Side-chain recognition of an ESAT-6-like protein by an antibody Fv

The target was an ESAT-6-like protein from Bacillota, and the binder was an antibody Fv. All structures and binding effects described here were computed rather than measured, and may be mistaken.

Target sequence: MADSQGGVKHLYTKDMKETSLELQRNIDDFQDAVEKVSKATTKLLSTWAGKSRDRFETQYNLLFGQLKDFEGALYDIYDALVDSETAYIDADEALKKEFNIANK

Starting design: VH: QVQLVQSGGEVKKPGASVKVSCKASGYNIIYYPISWVRQAPGQGLEWMGWINGLSGKRKYAQKVQGRVSMTIDTHTSTANMELRSLRSDDTAVYYCAKNLFIYPRSRSPKGKDVWGQGTTVTVSS VL: DVVMTQSPLSLPVTLGQPASISCRSSQSLVIGDGSFGLSWFQQRPGQSPRRLIYKASDRDSGVPDRFSGSGSGTDFTLKISRVEAEDVGVYYCMQDLFRILTFGGGTKVEIK

Backbone model:
Amino acid sequence: MADSQGGVKHLYTKDMKETSLELQRNIDDFQDAVEKVSKATTKLLSTWAGKSRDRFETQYNLLFGQLKDFEGALYDIYDALVDSETAYIDADEALKKEFNIANK
Amino acid sequence: QVQLVQSGGEVKKPGASVKVSCKASGYNIIYYPISWVRQAPGQGLEWMGWINGLSGKRKYAQKVQGRVSMTIDTHTSTANMELRSLRSDDTAVYYCAKNLFIYPRSRSPKGKDVWGQGTTVTVSS
Amino acid sequence: DVVMTQSPLSLPVTLGQPASISCRSSQSLVIGDGSFGLSWFQQRPGQSPRRLIYKASDRDSGVPDRFSGSGSGTDFTLKISRVEAEDVGVYYCMQDLFRILTFGGGTKVEIK
């Protein structure tokens, strides 16, 4: 919902929320994909034996670690976005309070 | 500060439903997931699921899948957990909690874990 | 799902002495370079739980340095270097892989 307040329109707040929603959904989708791959790999490894299986498991564990590292980076970006939105909203509210006081 | 305040205890009969509420203050509930954890008398902690308020994404523990619904009301800043078709082994203290997930490569959790005070649900004939 | 097994179930300890609690997972908890999806929680009598340790070894803010975590892969340990009266309670390990939380069965620490 767009924020409308007399002479100043806060399209920034609406766009930031929509961006946060899109990013959160994309992170969730990425995590779902990683979980699906992990589930399939665990099933494969449960029916497989030998040195080839052990080598594959080692390489898969490395890949999984890299995917989880990327997941963490995405959450760092999300946290930064939420912090920026919060700071913007707080500054906007402080400005409104100063304006109301000055007009008394 | 960040607080989670839960609804009061309830006594229910088998087959009924219960709805536990968790009101958040000190932050915007929609940006971070809320988890639900229960603890049967004399037993350990059991995770039930989580919900993200902004996206509406939910994940439920397999044991309660099909009987649980989690929602967020952004107007009241309240998370709700409903458990249906109650059984005697659903008797427990139910907690809501924030910030239980730890992500790789983050320097530290974003804030402390925050728990509600717990809501006792008793299911008896 | 990941199964988390704690031992011992009950741990009577003399004040001022060390305590050690073990947690084993049914699969590796590696979540990145040297990081593990393993946390330790304390629940004092009549209180909600609180986190003490995350990533197996990192102390949460405000947690006394007598608490330490260690371990890797599937085997993890919480240590209390000198038990104080306020440390009475139940301790839980928890894993958070795949956005599913699984708690261990708990270890009750009590003063003997």

Each chain is numbered sequentially, without an antibody numbering scheme. Binder residues carry the prefix VH or VL; all others belong to the target.

The starting Fv lay across a helical surface rich in carboxylates. VL Arg99 formed salt bridges with Asp28, Asp32 and Glu35, while VH Lys57, VH Lys59 and VH Lys110 paired with Asp32, Glu35 and Asp83, respectively. VH Tyr31 rested on Val82, VH Leu54 on Ser20 and Leu21, and VL Phe98 on Glu35, Ser38 and Phe64. Each mutant was made from, and compared with, the best design so far, called the baseline.

(1) VH Arg105Tyr, in CDR-H3, was predicted to bind more weakly. The arginine had only grazed Asp69 and Asp76, and the tyrosine did little more at Asp76 and Asp79, while VH Pro104 lost its contact with Lys68. Even a loosely held positive charge may have been useful beside these acids. The starting design remained the baseline.

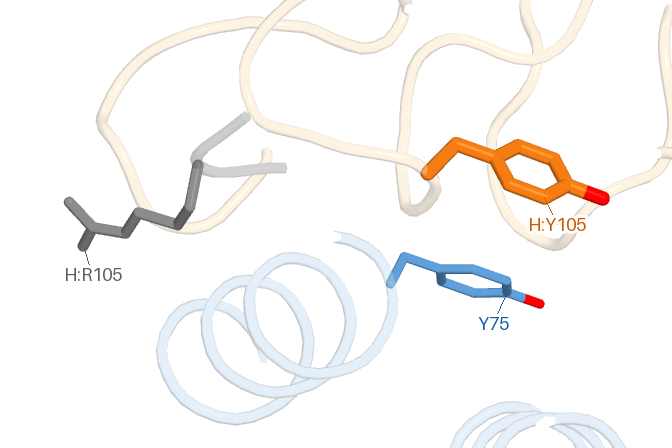
VH Arg105Tyr near target Tyr75, with the old binder laid onto the new pose; the old side chain is gray, the new one orange and the target's residues blue. Each close-up shows one of several predicted models, with close polar atoms joined by dashes; the text follows the consensus of the predictions, so the two can differ.

(2) VH Ser55Thr, in CDR-H2, raised predicted affinity. Serine had hydrogen-bonded to Gln24, whereas threonine packed against both Leu21 and Gln24. Nonpolar contact from the added methyl group apparently outweighed the loss of those bonds and of the packing between VH Asn52 and Gln24. The substitution was kept.

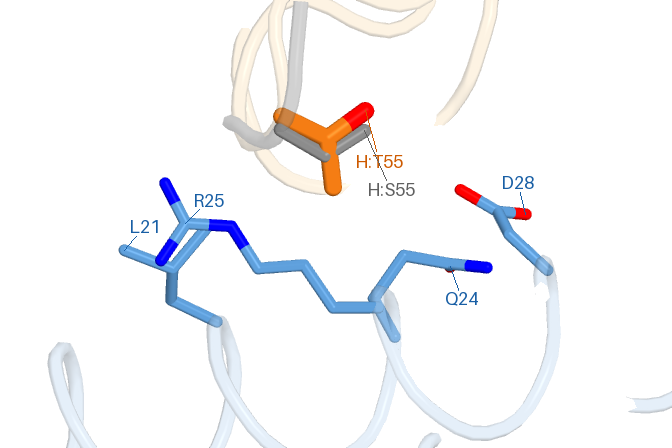
VH Ser55Thr with target Leu21, Gln24, Arg25 and Asp28.

(3) With VL Val30Phe, in CDR-L1, the Fv was predicted to bind more tightly. Valine had scarcely reached Phe64, but the larger ring lay against Asn61, plausibly extending the buried surface. Although the model lost a salt bridge between VH Arg107 and Asp76, this mutant became the baseline.

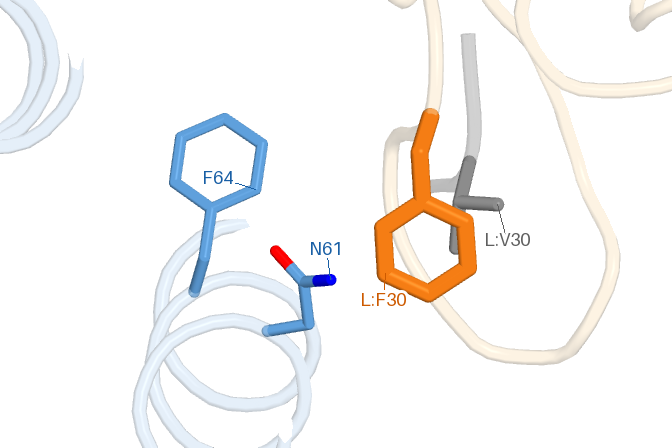
VL Val30Phe with target Asn61 and Phe64.

(4) VH Tyr31Leu, in CDR-H1, gave a far lower predicted affinity. Tyrosine had packed against Ser20, Val82 and Glu85, with a hydrogen bond to Glu85 and a backbone hydrogen bond to Tyr78. The mutant could not be placed reliably on the target, so its contacts were unknown. Leucine lacks both the broad ring and the hydroxyl, and either could have mattered. Tyrosine was retained.

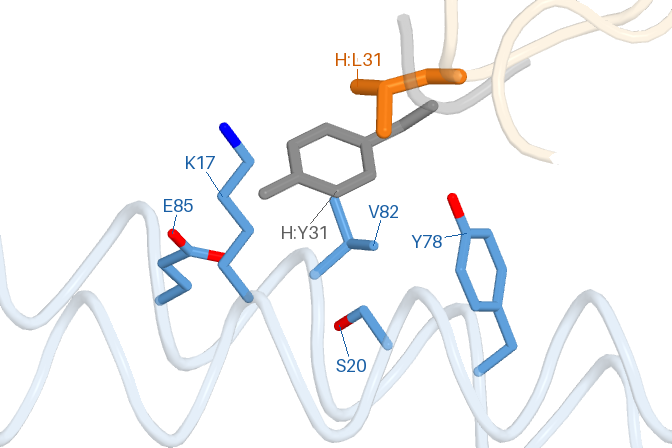
VH Tyr31Leu with target Lys17, Ser20, Tyr78, Val82 and Glu85.

(5) The CDR-L1 mutant VL Ile31Phe was predicted to bind more weakly and was dropped. Both side chains lay against Lys68, so the ring found no new partner, and neighbouring VL Phe30 came away from Asn61. Two adjacent aromatic rings may have been too bulky for this loop to seat well.

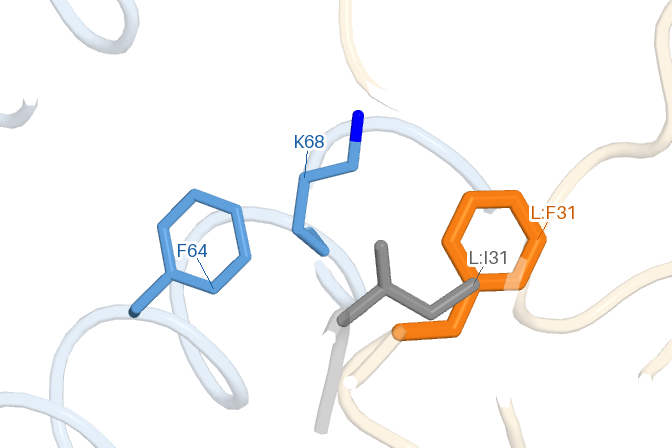
VL Ile31Phe with target Phe64 and Lys68.

(6) Predicted affinity was lower for VH Leu54Tyr, in CDR-H2. Leucine had nestled among Lys17, Ser20, Leu21 and Tyr78; tyrosine kept only Leu21 and added Arg25. CDR-H1 gained contacts with Leu21 and Gln24, but VH Thr55 left Gln24 and VL Phe30 left Asn61. The site seemed better suited to the compact leucine, which stayed.

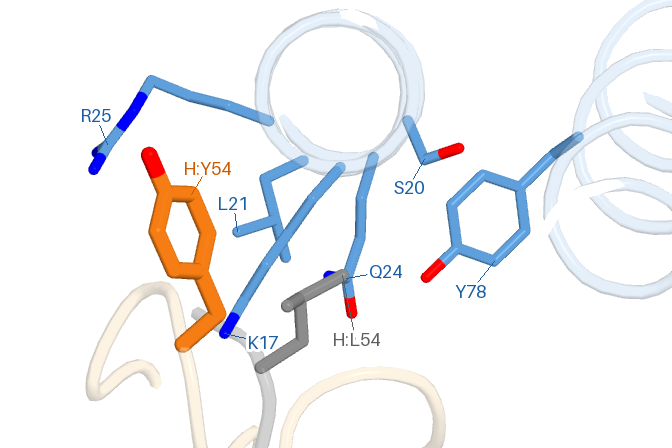
VH Leu54Tyr with target Lys17, Ser20, Leu21, Gln24, Arg25 and Tyr78.

(7) VL Leu97Glu, in CDR-L3, left predicted affinity about the same. A backbone hydrogen bond to Lys68 gave way to a glancing contact with Phe64, and the new carboxylate formed no salt bridge. Neither side chain appeared to contribute much, and the baseline stood.

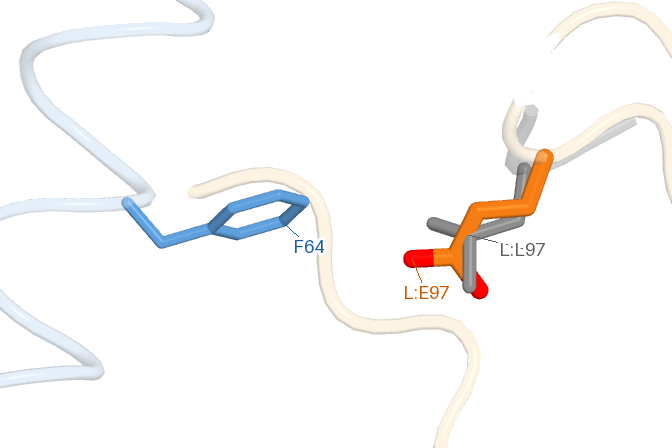
VL Leu97Glu with target Phe64.

(8) VH Pro104Tyr, in CDR-H3, was predicted to bind about as tightly as the baseline. Proline had leaned on Lys68, while tyrosine met Tyr75. Elsewhere, VH Ile30 reached Lys17 and VH Lys59 paired with Glu35, but VH Tyr32 lost Tyr78. These exchanges may have cancelled out, and the substitution was not adopted.

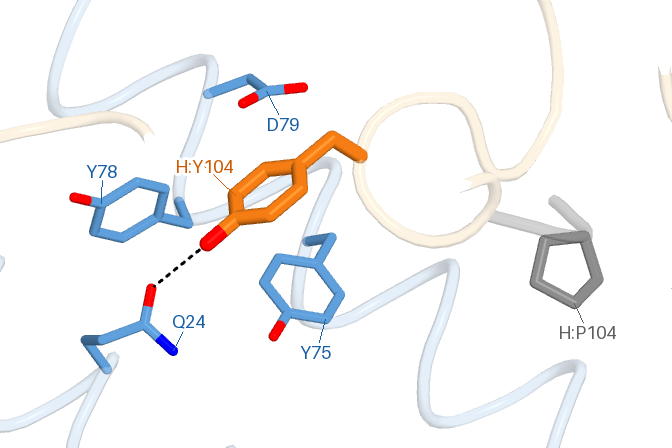
VH Pro104Tyr with target Gln24, Tyr75, Tyr78 and Asp79, the old binder superimposed on the new pose.

(9) VH Asn52Leu, VH Tyr103Arg and VL Phe98Tyr together gave a higher predicted affinity. In CDR-H2, leucine packed against Gln24, which asparagine had only brushed in the baseline. In CDR-H3, arginine preserved the contact with Tyr75 and added a salt bridge to Asp79, showing how a long cationic side chain can supply both packing and charge. In CDR-L3, tyrosine kept Glu35 and Ser38, exchanged Phe64 for Lys39 and hydrogen-bonded to Ser38. Gains elsewhere included a salt bridge from VH Lys59 to Glu35. Any of the substitutions could have helped, but none was tested alone. All three were carried forward.

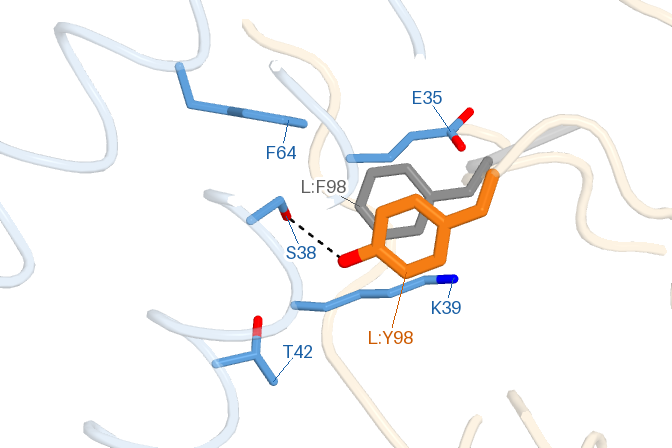
VL Phe98Tyr with target Glu35, Ser38, Lys39, Thr42 and Phe64.

(10) VH Phe101Leu, in CDR-H3, made no clear difference to predicted affinity. Neither residue touched the target consistently, which probably explained the tolerance. VL Arg99 gained a hydrogen bond to Gln31 without evident benefit, and phenylalanine was retained.

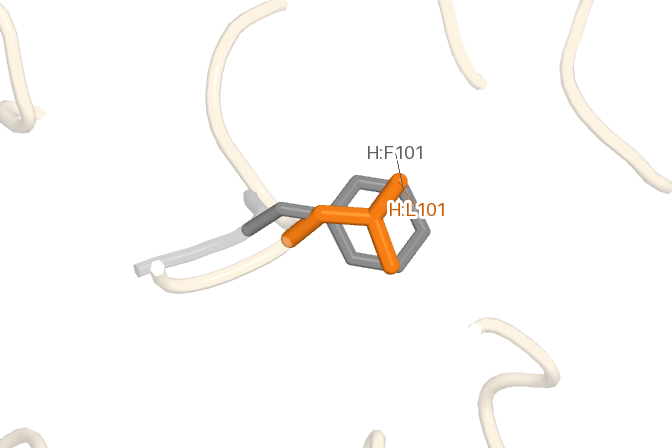
VH Phe101Leu, with no target residue near enough to be drawn.

(11) VH Lys110Tyr, also in CDR-H3, was predicted to bind far more weakly. Lysine had stretched along Asp79 to form a salt bridge with Asp83. Tyrosine instead packed against and hydrogen-bonded to Asp76, while VH Pro104 lost Gly72 and VH Arg105 lost a salt bridge to Asp69. The lysine's ion pair may therefore have helped to position the whole loop. The mutant was discarded.

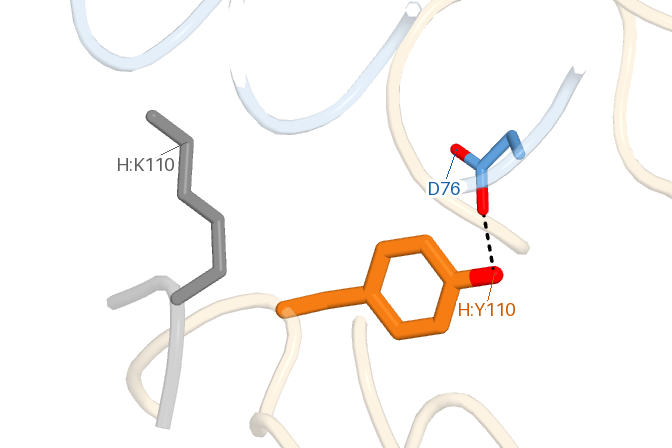
VH Lys110Tyr with target Asp76, the old binder superimposed on the new pose.

(12) The combination of VH Arg105Tyr, VL Ile31Thr and VL Arg99Gly lowered predicted affinity. In this baseline, VH Arg105 bridged Asp69 and Asp76; tyrosine preserved its packing against Asp69, Gly72 and Ala73 but neither ion pair. The smaller threonine gave up Lys68 and merely skimmed Gly65 and Asp69. Glycine removed the salt bridges from CDR-L3 to Asp28, Asp32 and Glu35, and the CDR-H2 contacts shifted as well. Lost charge pairing was a likely cause, consistent with the first mutant, although the individual effects could not be separated. None of the three was kept.

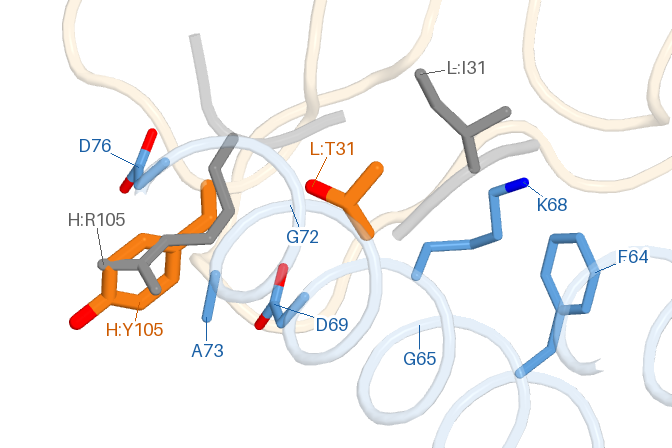
VH Arg105Tyr and VL Ile31Thr with target Phe64, Gly65, Lys68, Asp69, Gly72, Ala73 and Asp76.

(13) After VH Pro109Lys, in CDR-H3, predicted affinity was essentially unchanged. Neither side chain made lasting contact with the target, suggesting that added positive charge offered little without a partner in reach. VH Tyr31 gained Ser20, VH Lys57 lost Asp28, and the baseline was retained.

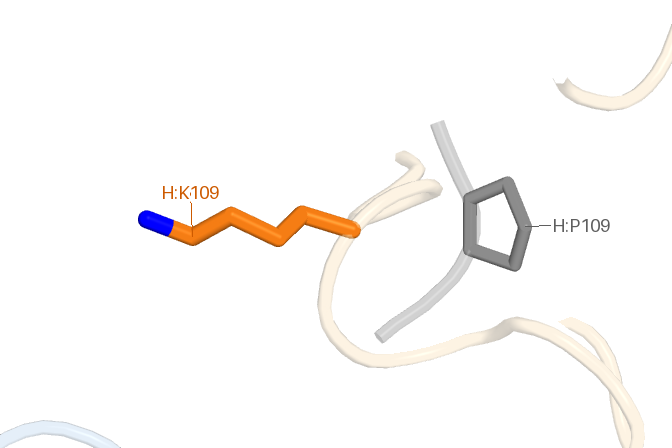
VH Pro109Lys, the old binder superimposed on the new pose, with no target residue near enough to be drawn.

(14) VL Leu97Asn was predicted to bind much like the baseline and was not adopted. Leucine had lightly touched Phe64 and Lys68, and asparagine made no persistent contact. Together with the glutamate mutant, this suggested that the side chain at this position mattered little.

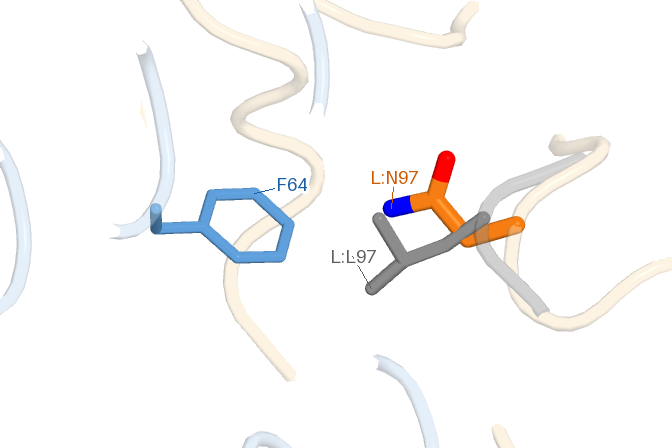
VL Leu97Asn with target Phe64.

The best design was the ninth mutant, which carried VH Asn52Leu, VH Ser55Thr, VH Tyr103Arg, VL Val30Phe and VL Phe98Tyr. It was predicted to bind far more tightly than the starting Fv, and its interface was modelled with confidence.

Final design: VH: QVQLVQSGGEVKKPGASVKVSCKASGYNIIYYPISWVRQAPGQGLEWMGWILGLTGKRKYAQKVQGRVSMTIDTHTSTANMELRSLRSDDTAVYYCAKNLFIRPRSRSPKGKDVWGQGTTVTVSS VL: DVVMTQSPLSLPVTLGQPASISCRSSQSLFIGDGSFGLSWFQQRPGQSPRRLIYKASDRDSGVPDRFSGSGSGTDFTLKISRVEAEDVGVYYCMQDLYRILTFGGGTKVEIK

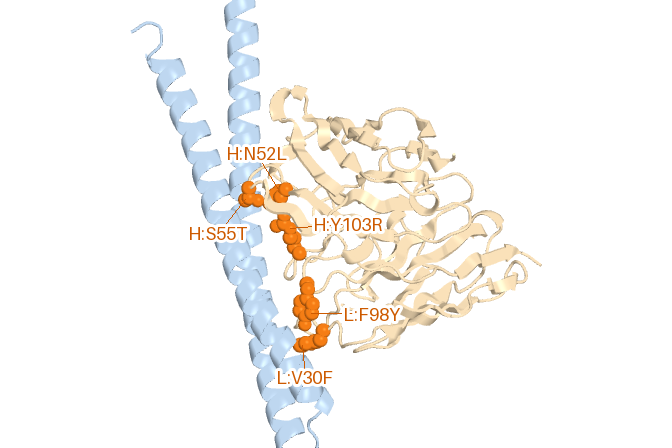
The final complex, with the target pale blue, the binder pale orange and the side chains that differ from the start shown as orange spheres.

Overall, the predictions favored positive side chains placed against the target's acids: VH Lys110 at Asp83, VH Arg105 at Asp69 and Asp76 and, on the evidence of combined substitutions only, VH Arg103 at Asp79 and VL Arg99 at Asp28, Asp32 and Glu35. They also favored VH Tyr31 beside Val82 and Glu85, compact side chains such as VH Leu54 and VH Thr55 around Leu21, and an aromatic VL Phe30 next to the smaller VL Ile31. VH Leu52 and VL Tyr98 fitted this interface, though their separate value was untested. The changes most to be avoided were leucine for VH Tyr31 and tyrosine for VH Lys110, followed by aromatic rings in place of VH Leu54, VH Arg105 or VL Ile31.